Side-chain replacements in a minibinder against a phage virion morphogenesis protein

The target is the phage virion morphogenesis (putative tail completion) protein, represented by this sequence: MITVELEDADVERILARLSASLSDMSEVMNEIGEQLEFETVKRFEDGVAPDGTSWAPKSPTTIAAYERRGQTVDVRPLFGPNVDGQPLRSSFFRDYGPDFVELGTNKIYSAVMQFGAAKGAFGTDARGGSIPWGNIPARPFLGISDQDRLNIAAIVEEWLEDIVED

The starting minibinder has this sequence: MRERNFRALQQVGLQLGARGRFSARLTLTVELPDEEPLRVPPFTVKRPPDEIPEVLAEVQRVFAEADDPEELLARLREVFERWRRR

Computed backbone of the complex, before any changes:
Amino acid sequence: MITVELEDADVERILARLSASLSDMSEVMNEIGEQLEFETVKRFEDGVAPDGTSWAPKSPTTIAAYERRGQTVDVRPLFGPNVDGQPLRSSFFRDYGPDFVELGTNKIYSAVMQFGAAKGAFGTDARGGSIPWGNIPARPFLGISDQDRLNIAAIVEEWLEDIVED
Amino acid sequence: MRERNFRALQQVGLQLGARGRFSARLTLTVELPDEEPLRVPPFTVKRPPDEIPEVLAEVQRVFAEADDPEELLARLREVFERWRRR
Repeated sequence: MITVELEDADVERILARLSASLSDMSEVMNEIGEQLEFETVKRFEDGVAPDGTSWAPKSPTTIAAYERRGQTVDVRPLFGPNVDGQPLRSSFFRDYGPDFVELGTNKIYSAVMQFGAAKGAFGTDARGGSIPWGNIPARPFLGISDQDRLNIAAIVEEWLEDIVED
Repeated sequence: MRERNFRALQQVGLQLGARGRFSARLTLTVELPDEEPLRVPPFTVKRPPDEIPEVLAEVQRVFAEADDPEELLARLREVFERWRRR
């Protein structure tokens, strides 16, 4: 497992307690992943980053492009037509094992949405158009919110109580 | 910029390890004008999420500076190898 610390000290402390008690944390990791996914999807409806800040509204250029194509305009920032039939908000996958859980997406634009990108950051198309065509602000959807911390703590405490009862 | 039909498909995931450490997986799939995307192996790195913007900035610099596919791929490989070693 390749990991580098991005740590929330409370999460690290809580998981260290559980790790000291278990050699295989797969069931705990799966439960954590389920709650992370649930909260992540909910953030799309709320239009907020994990730290509680609001995502930037859609640009006038984006709205005009939808209207030019005769598409209904959804003002929620990360809602829009799907290239491959599944929207970003429902494209998450989870993976987990004895010592990790992962929540991610294979949508080809997801890193641009998460971190933002300057105009032309990823090259040009065959017609010389910039990719992206303009500056795209970050709209983080992956991360650990205050609610995520509460969920993790509750999951871990329940499992620690089960271990002690054995 | 002549014949710069290079583009990258970027994907992201968040991983939580058993010791409570978070990492982000960044996967960069480079599309070349004359190649199917799957013929060029994707570049992948796991780093703390707050380091991913710097990785992306280095990737963006390579796209701005490289003149041909061989240079682009070689420089991207160097970027990702360097970040993997940290």

All structures and binding effects described here are model predictions, and experiments might show otherwise.

In round one, Q15I+P48F+P49F is expected to weaken binding greatly. Binder Q15 originally lies against target F100 and E102, P49 grazes target F115, and P48 has no lasting contact. The variant cannot be placed reliably on the target, so contacts cannot apportion the loss. The starting design remains the incumbent.

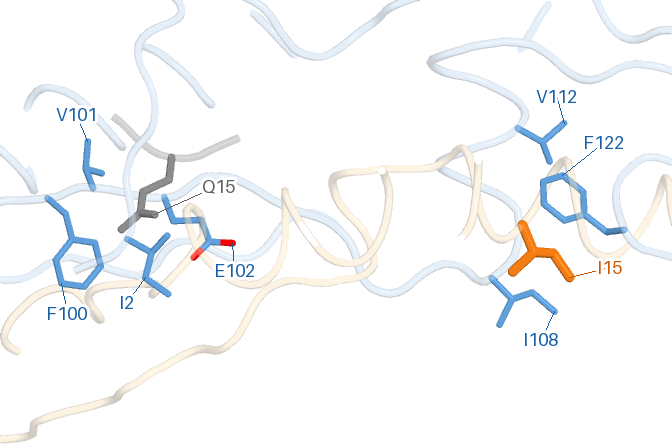
Q15I overlaid on the earlier pose near target F100, V101 and E102, with the old side chain gray, the new one orange and target residues blue. These views use one predicted model apiece and draw its polar contacts as dashes; the text goes by what most predictions agree on, which may be fewer bonds.

In round two, the P48W variant is predicted to bind the target far worse and is discarded. Again no reliable pose emerges. Since binder P48 sits in the loop just before the first helix, its rigid ring may maintain a local shape that large aromatic residues disturb.

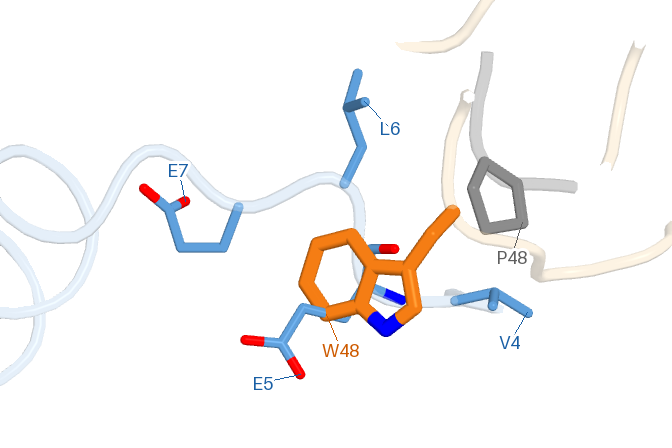
P48W overlaid on the earlier pose, with target V4, E5, L6 and E7.

Round three evaluates Q10P, which helps predicted binding and gives a new incumbent. In the binder's first strand, proline keeps glutamine's contacts with target A111 and F122, adds packing on target Y109, and extends backbone hydrogen bonding to target Y109 and S110. Binder F6 and G8's predecessor A8 also pair with the backbone of target T124 and F122, although binder V12 loses its bond to target T105. Proline's restricted backbone may help align this stretch.

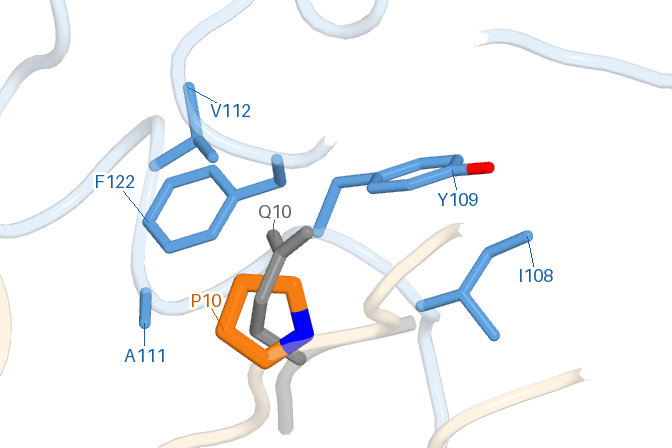
Q10P beside target Y109, A111, V112 and F122.

Should N5W+R19Y+R25N be made, as in round four, modelled recognition of the target will deteriorate sharply. Binder loop positions 5 and 19 are peripheral before and after. In the second strand, N25 offers only a hydrogen bond to target E102 where arginine formed a salt bridge. The lost charge pair is a plausible cause, though it is not isolated, and the incumbent stands.

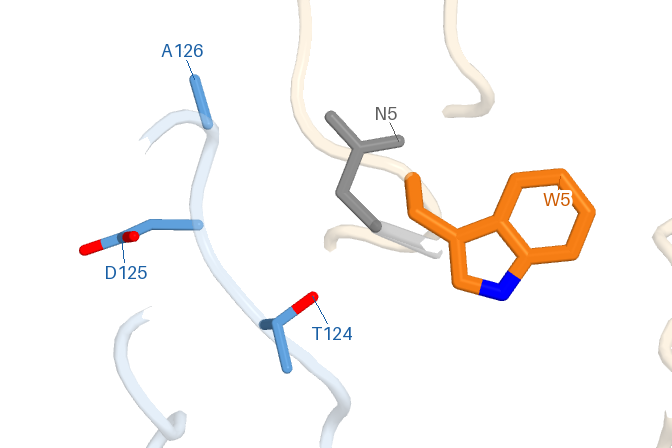
N5W beside target T124, D125 and A126.

Round five alters the binder by N5R+A8G+R19D, and its predicted grip is thereby tightened. R5 reaches target G128, G8 gives up packing on target F122 but keeps the backbone bond, and D19 stays marginal. Binder R21 also meets target E12, and binder P10 meets target V112. No single replacement can be credited, and all three are carried forward.

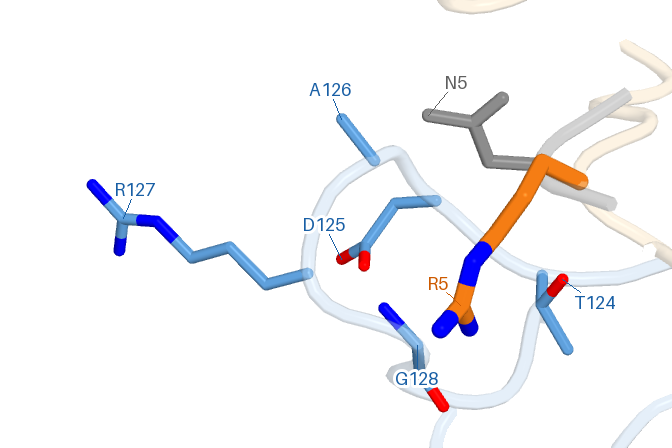
N5R with the target segment from T124 to G128.

In round six, L16F is expected to leave binding essentially as is. This first-strand residue keeps its backbone bond to target V101 and its packing on target I32, while the ring trades target L15 for M29 and I152. The hydrophobic patch apparently accepts either side chain, and leucine stays.

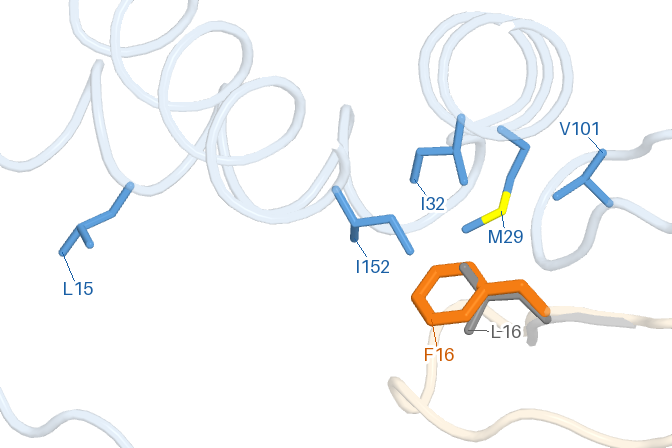
L16F among target L15, M29, I32, V101 and I152.

The L14F+Q15R+P33D+Q60E variant of round seven is computed to bind about as well as the incumbent and is not adopted. Binder F14 keeps the backbone bond to target L103, leaving target I144 for Q114, F115 and L142. R15 covers target F100 and E102 as glutamine did, while D33 draws back from target A126 and E60 from target F122. Gains and losses may offset each other.

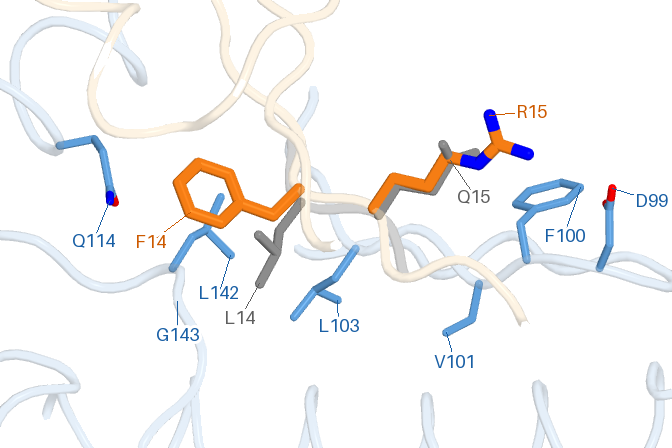
L14F+Q15R with target F100, L103, Q114, L142 and G143.

Round eight evaluates L9H+P53G+Q60E, which hurts predicted binding and is set aside. Binder H9 still touches target I108, and E60 keeps the contacts of Q60, but G53 in the first helix largely loses proline's packing on target F115. That loss, or the greater polarity at position 9, could account for the result.

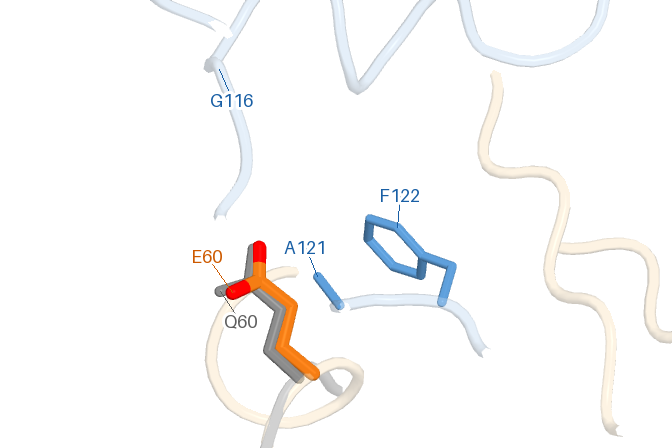
Q60E near target G116, A121 and F122.

Should R25K be made, as in round nine, recognition is predicted to continue much unaltered, so arginine stays. Lysine preserves the salt bridge to target E102. Together with the asparagine of round four, this suggests that positive charge matters more here than the group carrying it.

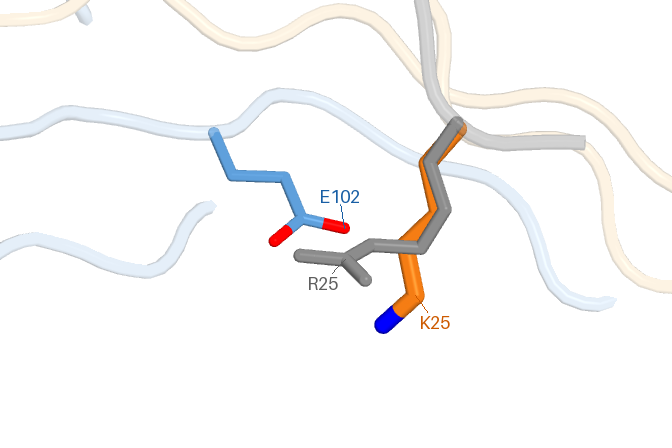
R25K with target E102.

Round ten alters the binder by V12T+Q15E+D19M+V59F, loosening its modelled grip. Binder T12 gains a backbone bond to target T105 but loses target L142, bringing a hydroxyl into a largely nonpolar site. E15 puts a negative charge beside target E102. M19 makes no lasting contact, and F59 rests on target F122 as valine did. The first two replacements seem the likelier liabilities, and none is kept.

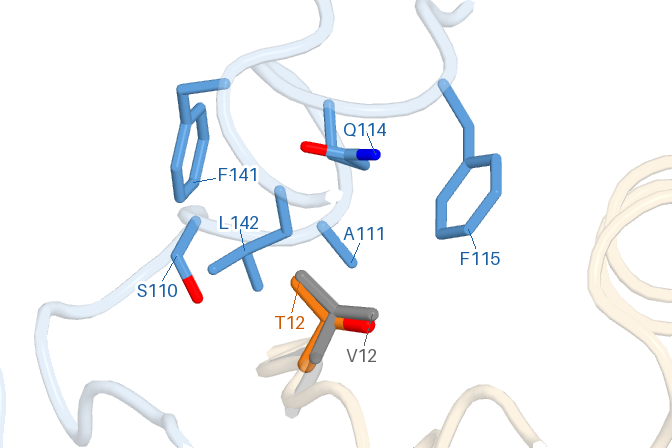
V12T among target S110, A111, Q114, F115 and L142.

In round eleven, Q11V+V12L+R21D is expected to weaken binding, leaving the incumbent in place. Binder V11 touches target I108 but cannot make glutamine's side-chain hydrogen bond to the backbone of target N106. L12 retains most of valine's contacts, and D21 sets an acid beside target E12. Repulsion may contribute, although the three effects are not separated.

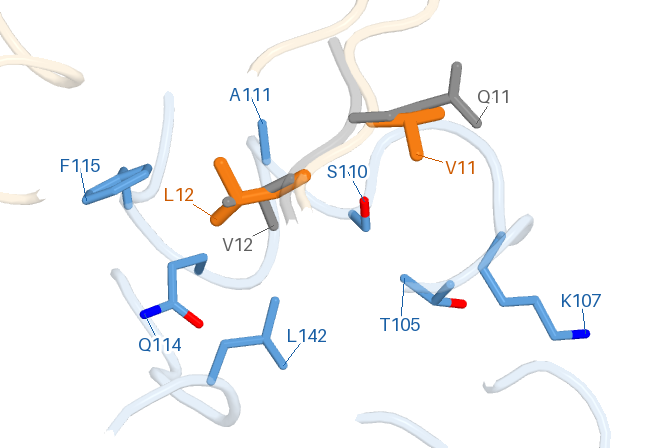
Q11V+V12L with target K107, S110, A111, F115 and L142.

The P10L variant of round twelve is predicted to bind about as well, and proline is retained. Leucine stops packing on target A111 and V112, yet stays against F122 and makes backbone bonds to target I108, S110 and A111. Proline therefore appears not to be unique in suiting this site.

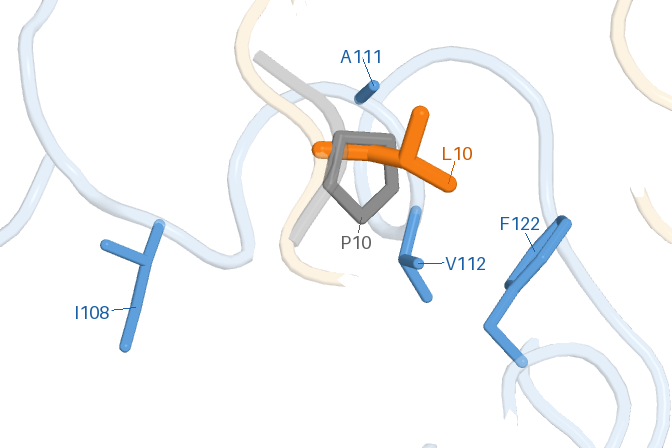
P10L beside target I108, A111, V112 and F122.

Round thirteen evaluates R5K+L9F+A18D+P49F, which helps predicted binding and becomes the incumbent. Binder F9 spans target I108 and I131, where leucine reached only the former, and F49 gives the start of the first helix a contact with target L142. K5 shifts from target G128 to A126, and binder R7 gains a salt bridge to target D125. D18 keeps the backbone bond to target D99 despite their like charges. The added aromatic packing may outweigh that repulsion, though no replacement is tested alone.

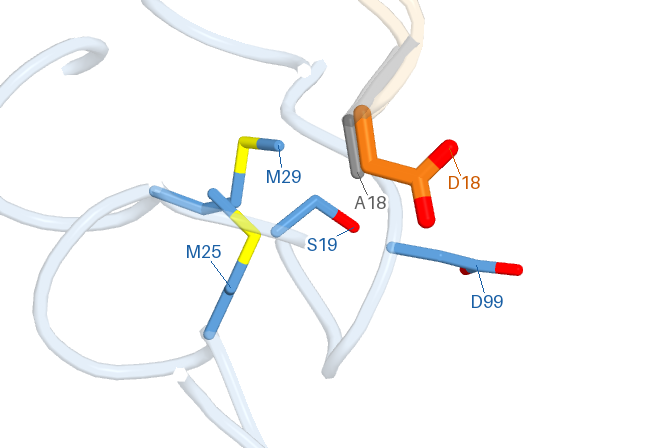
A18D near target S19, M25, M29 and D99.

Should F22Y be made, as in round fourteen, computed recognition will remain about the same. In the second strand, tyrosine holds target I144 but not I152. The salt bridge from binder R7 also disappears while binder Q11 gains hydrogen bonds, suggesting that the bridge is dispensable. Phenylalanine stays.

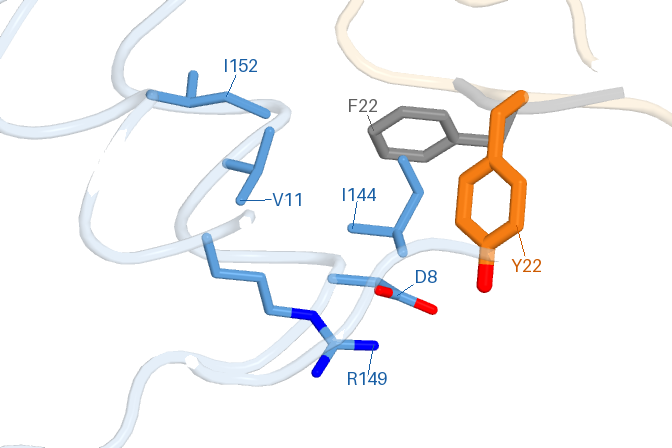
F22Y near target V11, I144, R149 and I152.

Round fifteen alters the binder by F9A+Q11R+L14F, and its predicted grip is loosened. A9 forfeits the packing on target I108 and I131. R11 moves toward target F93 and E102, and the backbone bond of position 14 switches from target L103 to V101. The strand seems to slip in register, which L14F did not cause in round seven. The incumbent is unchanged.

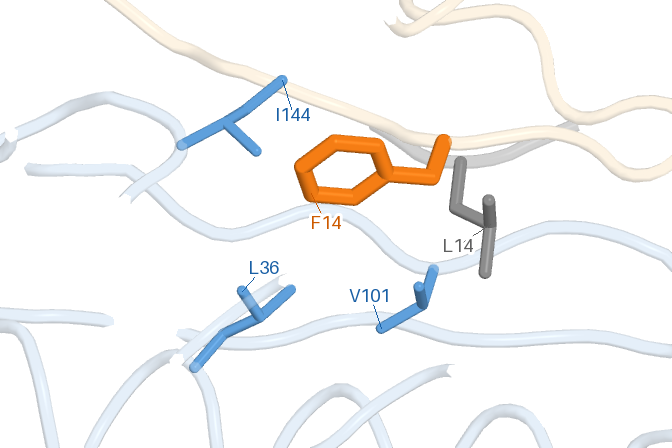
L14F with target L36, V101 and I144, the old binder overlaid on the new pose.

In round sixteen, P10F is expected to weaken binding greatly and is rejected. Like leucine earlier, phenylalanine keeps target F122 and stops packing on A111 and V112, so those losses alone do not explain the drop. Here binder L56 also parts from target F122, hinting that the larger ring crowds the helix away.

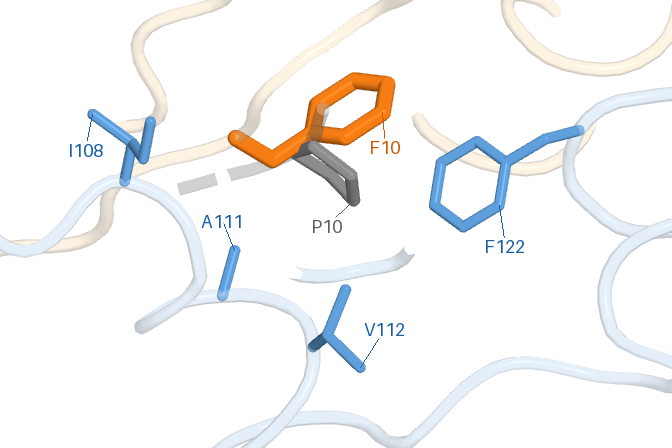
P10F beside target I108, A111, V112 and F122.

The best design is that of round thirteen, which carries N5K+A8G+L9F+Q10P+A18D+R19D+P49F and is predicted to bind far better than the start. Its sequence is: MRERKFRGFPQVGLQLGDDGRFSARLTLTVELPDEEPLRVPPFTVKRPFDEIPEVLAEVQRVFAEADDPEELLARLREVFERWRRR

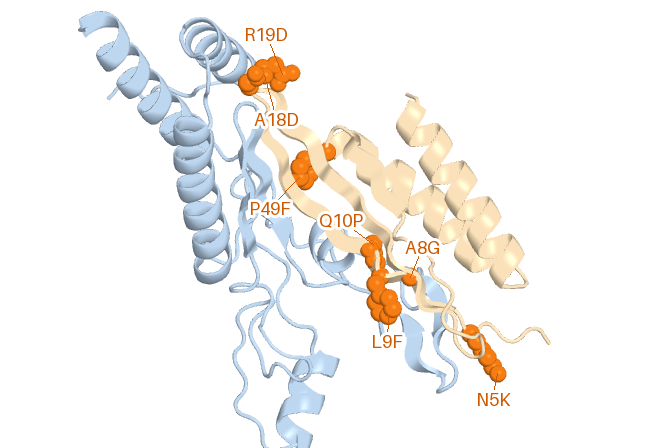
The whole final complex, with the target pale blue, the binder pale orange and side chains that differ from the start as orange spheres.

The predictions favor a binder whose first strand and adjoining loop pair with the target backbone through positions 6, 8, 10, 14, 16 and 18. Along this strand they favor a large hydrophobic residue at 9, proline or leucine at 10, glutamine at 11, valine at 12, and leucine at 14 and 16, with phenylalanine tolerated at 16. Binder F22 covers target I144 and F49 meets target L142, while binder I52, P53, L56, V59 and F63 form a nonpolar face against target F115 and F122. Basic residues at binder positions 21 and 25 complement target E12 and E102.

The clearest things to avoid in the binder are phenylalanine at 10 and a bulky aromatic in place of P48. Less certainly, because they appear only in combinations, the predictions disfavor acids at 15 and 21, loss of charge at 25, a small or polar residue at 9, threonine at 12 and glycine at 53.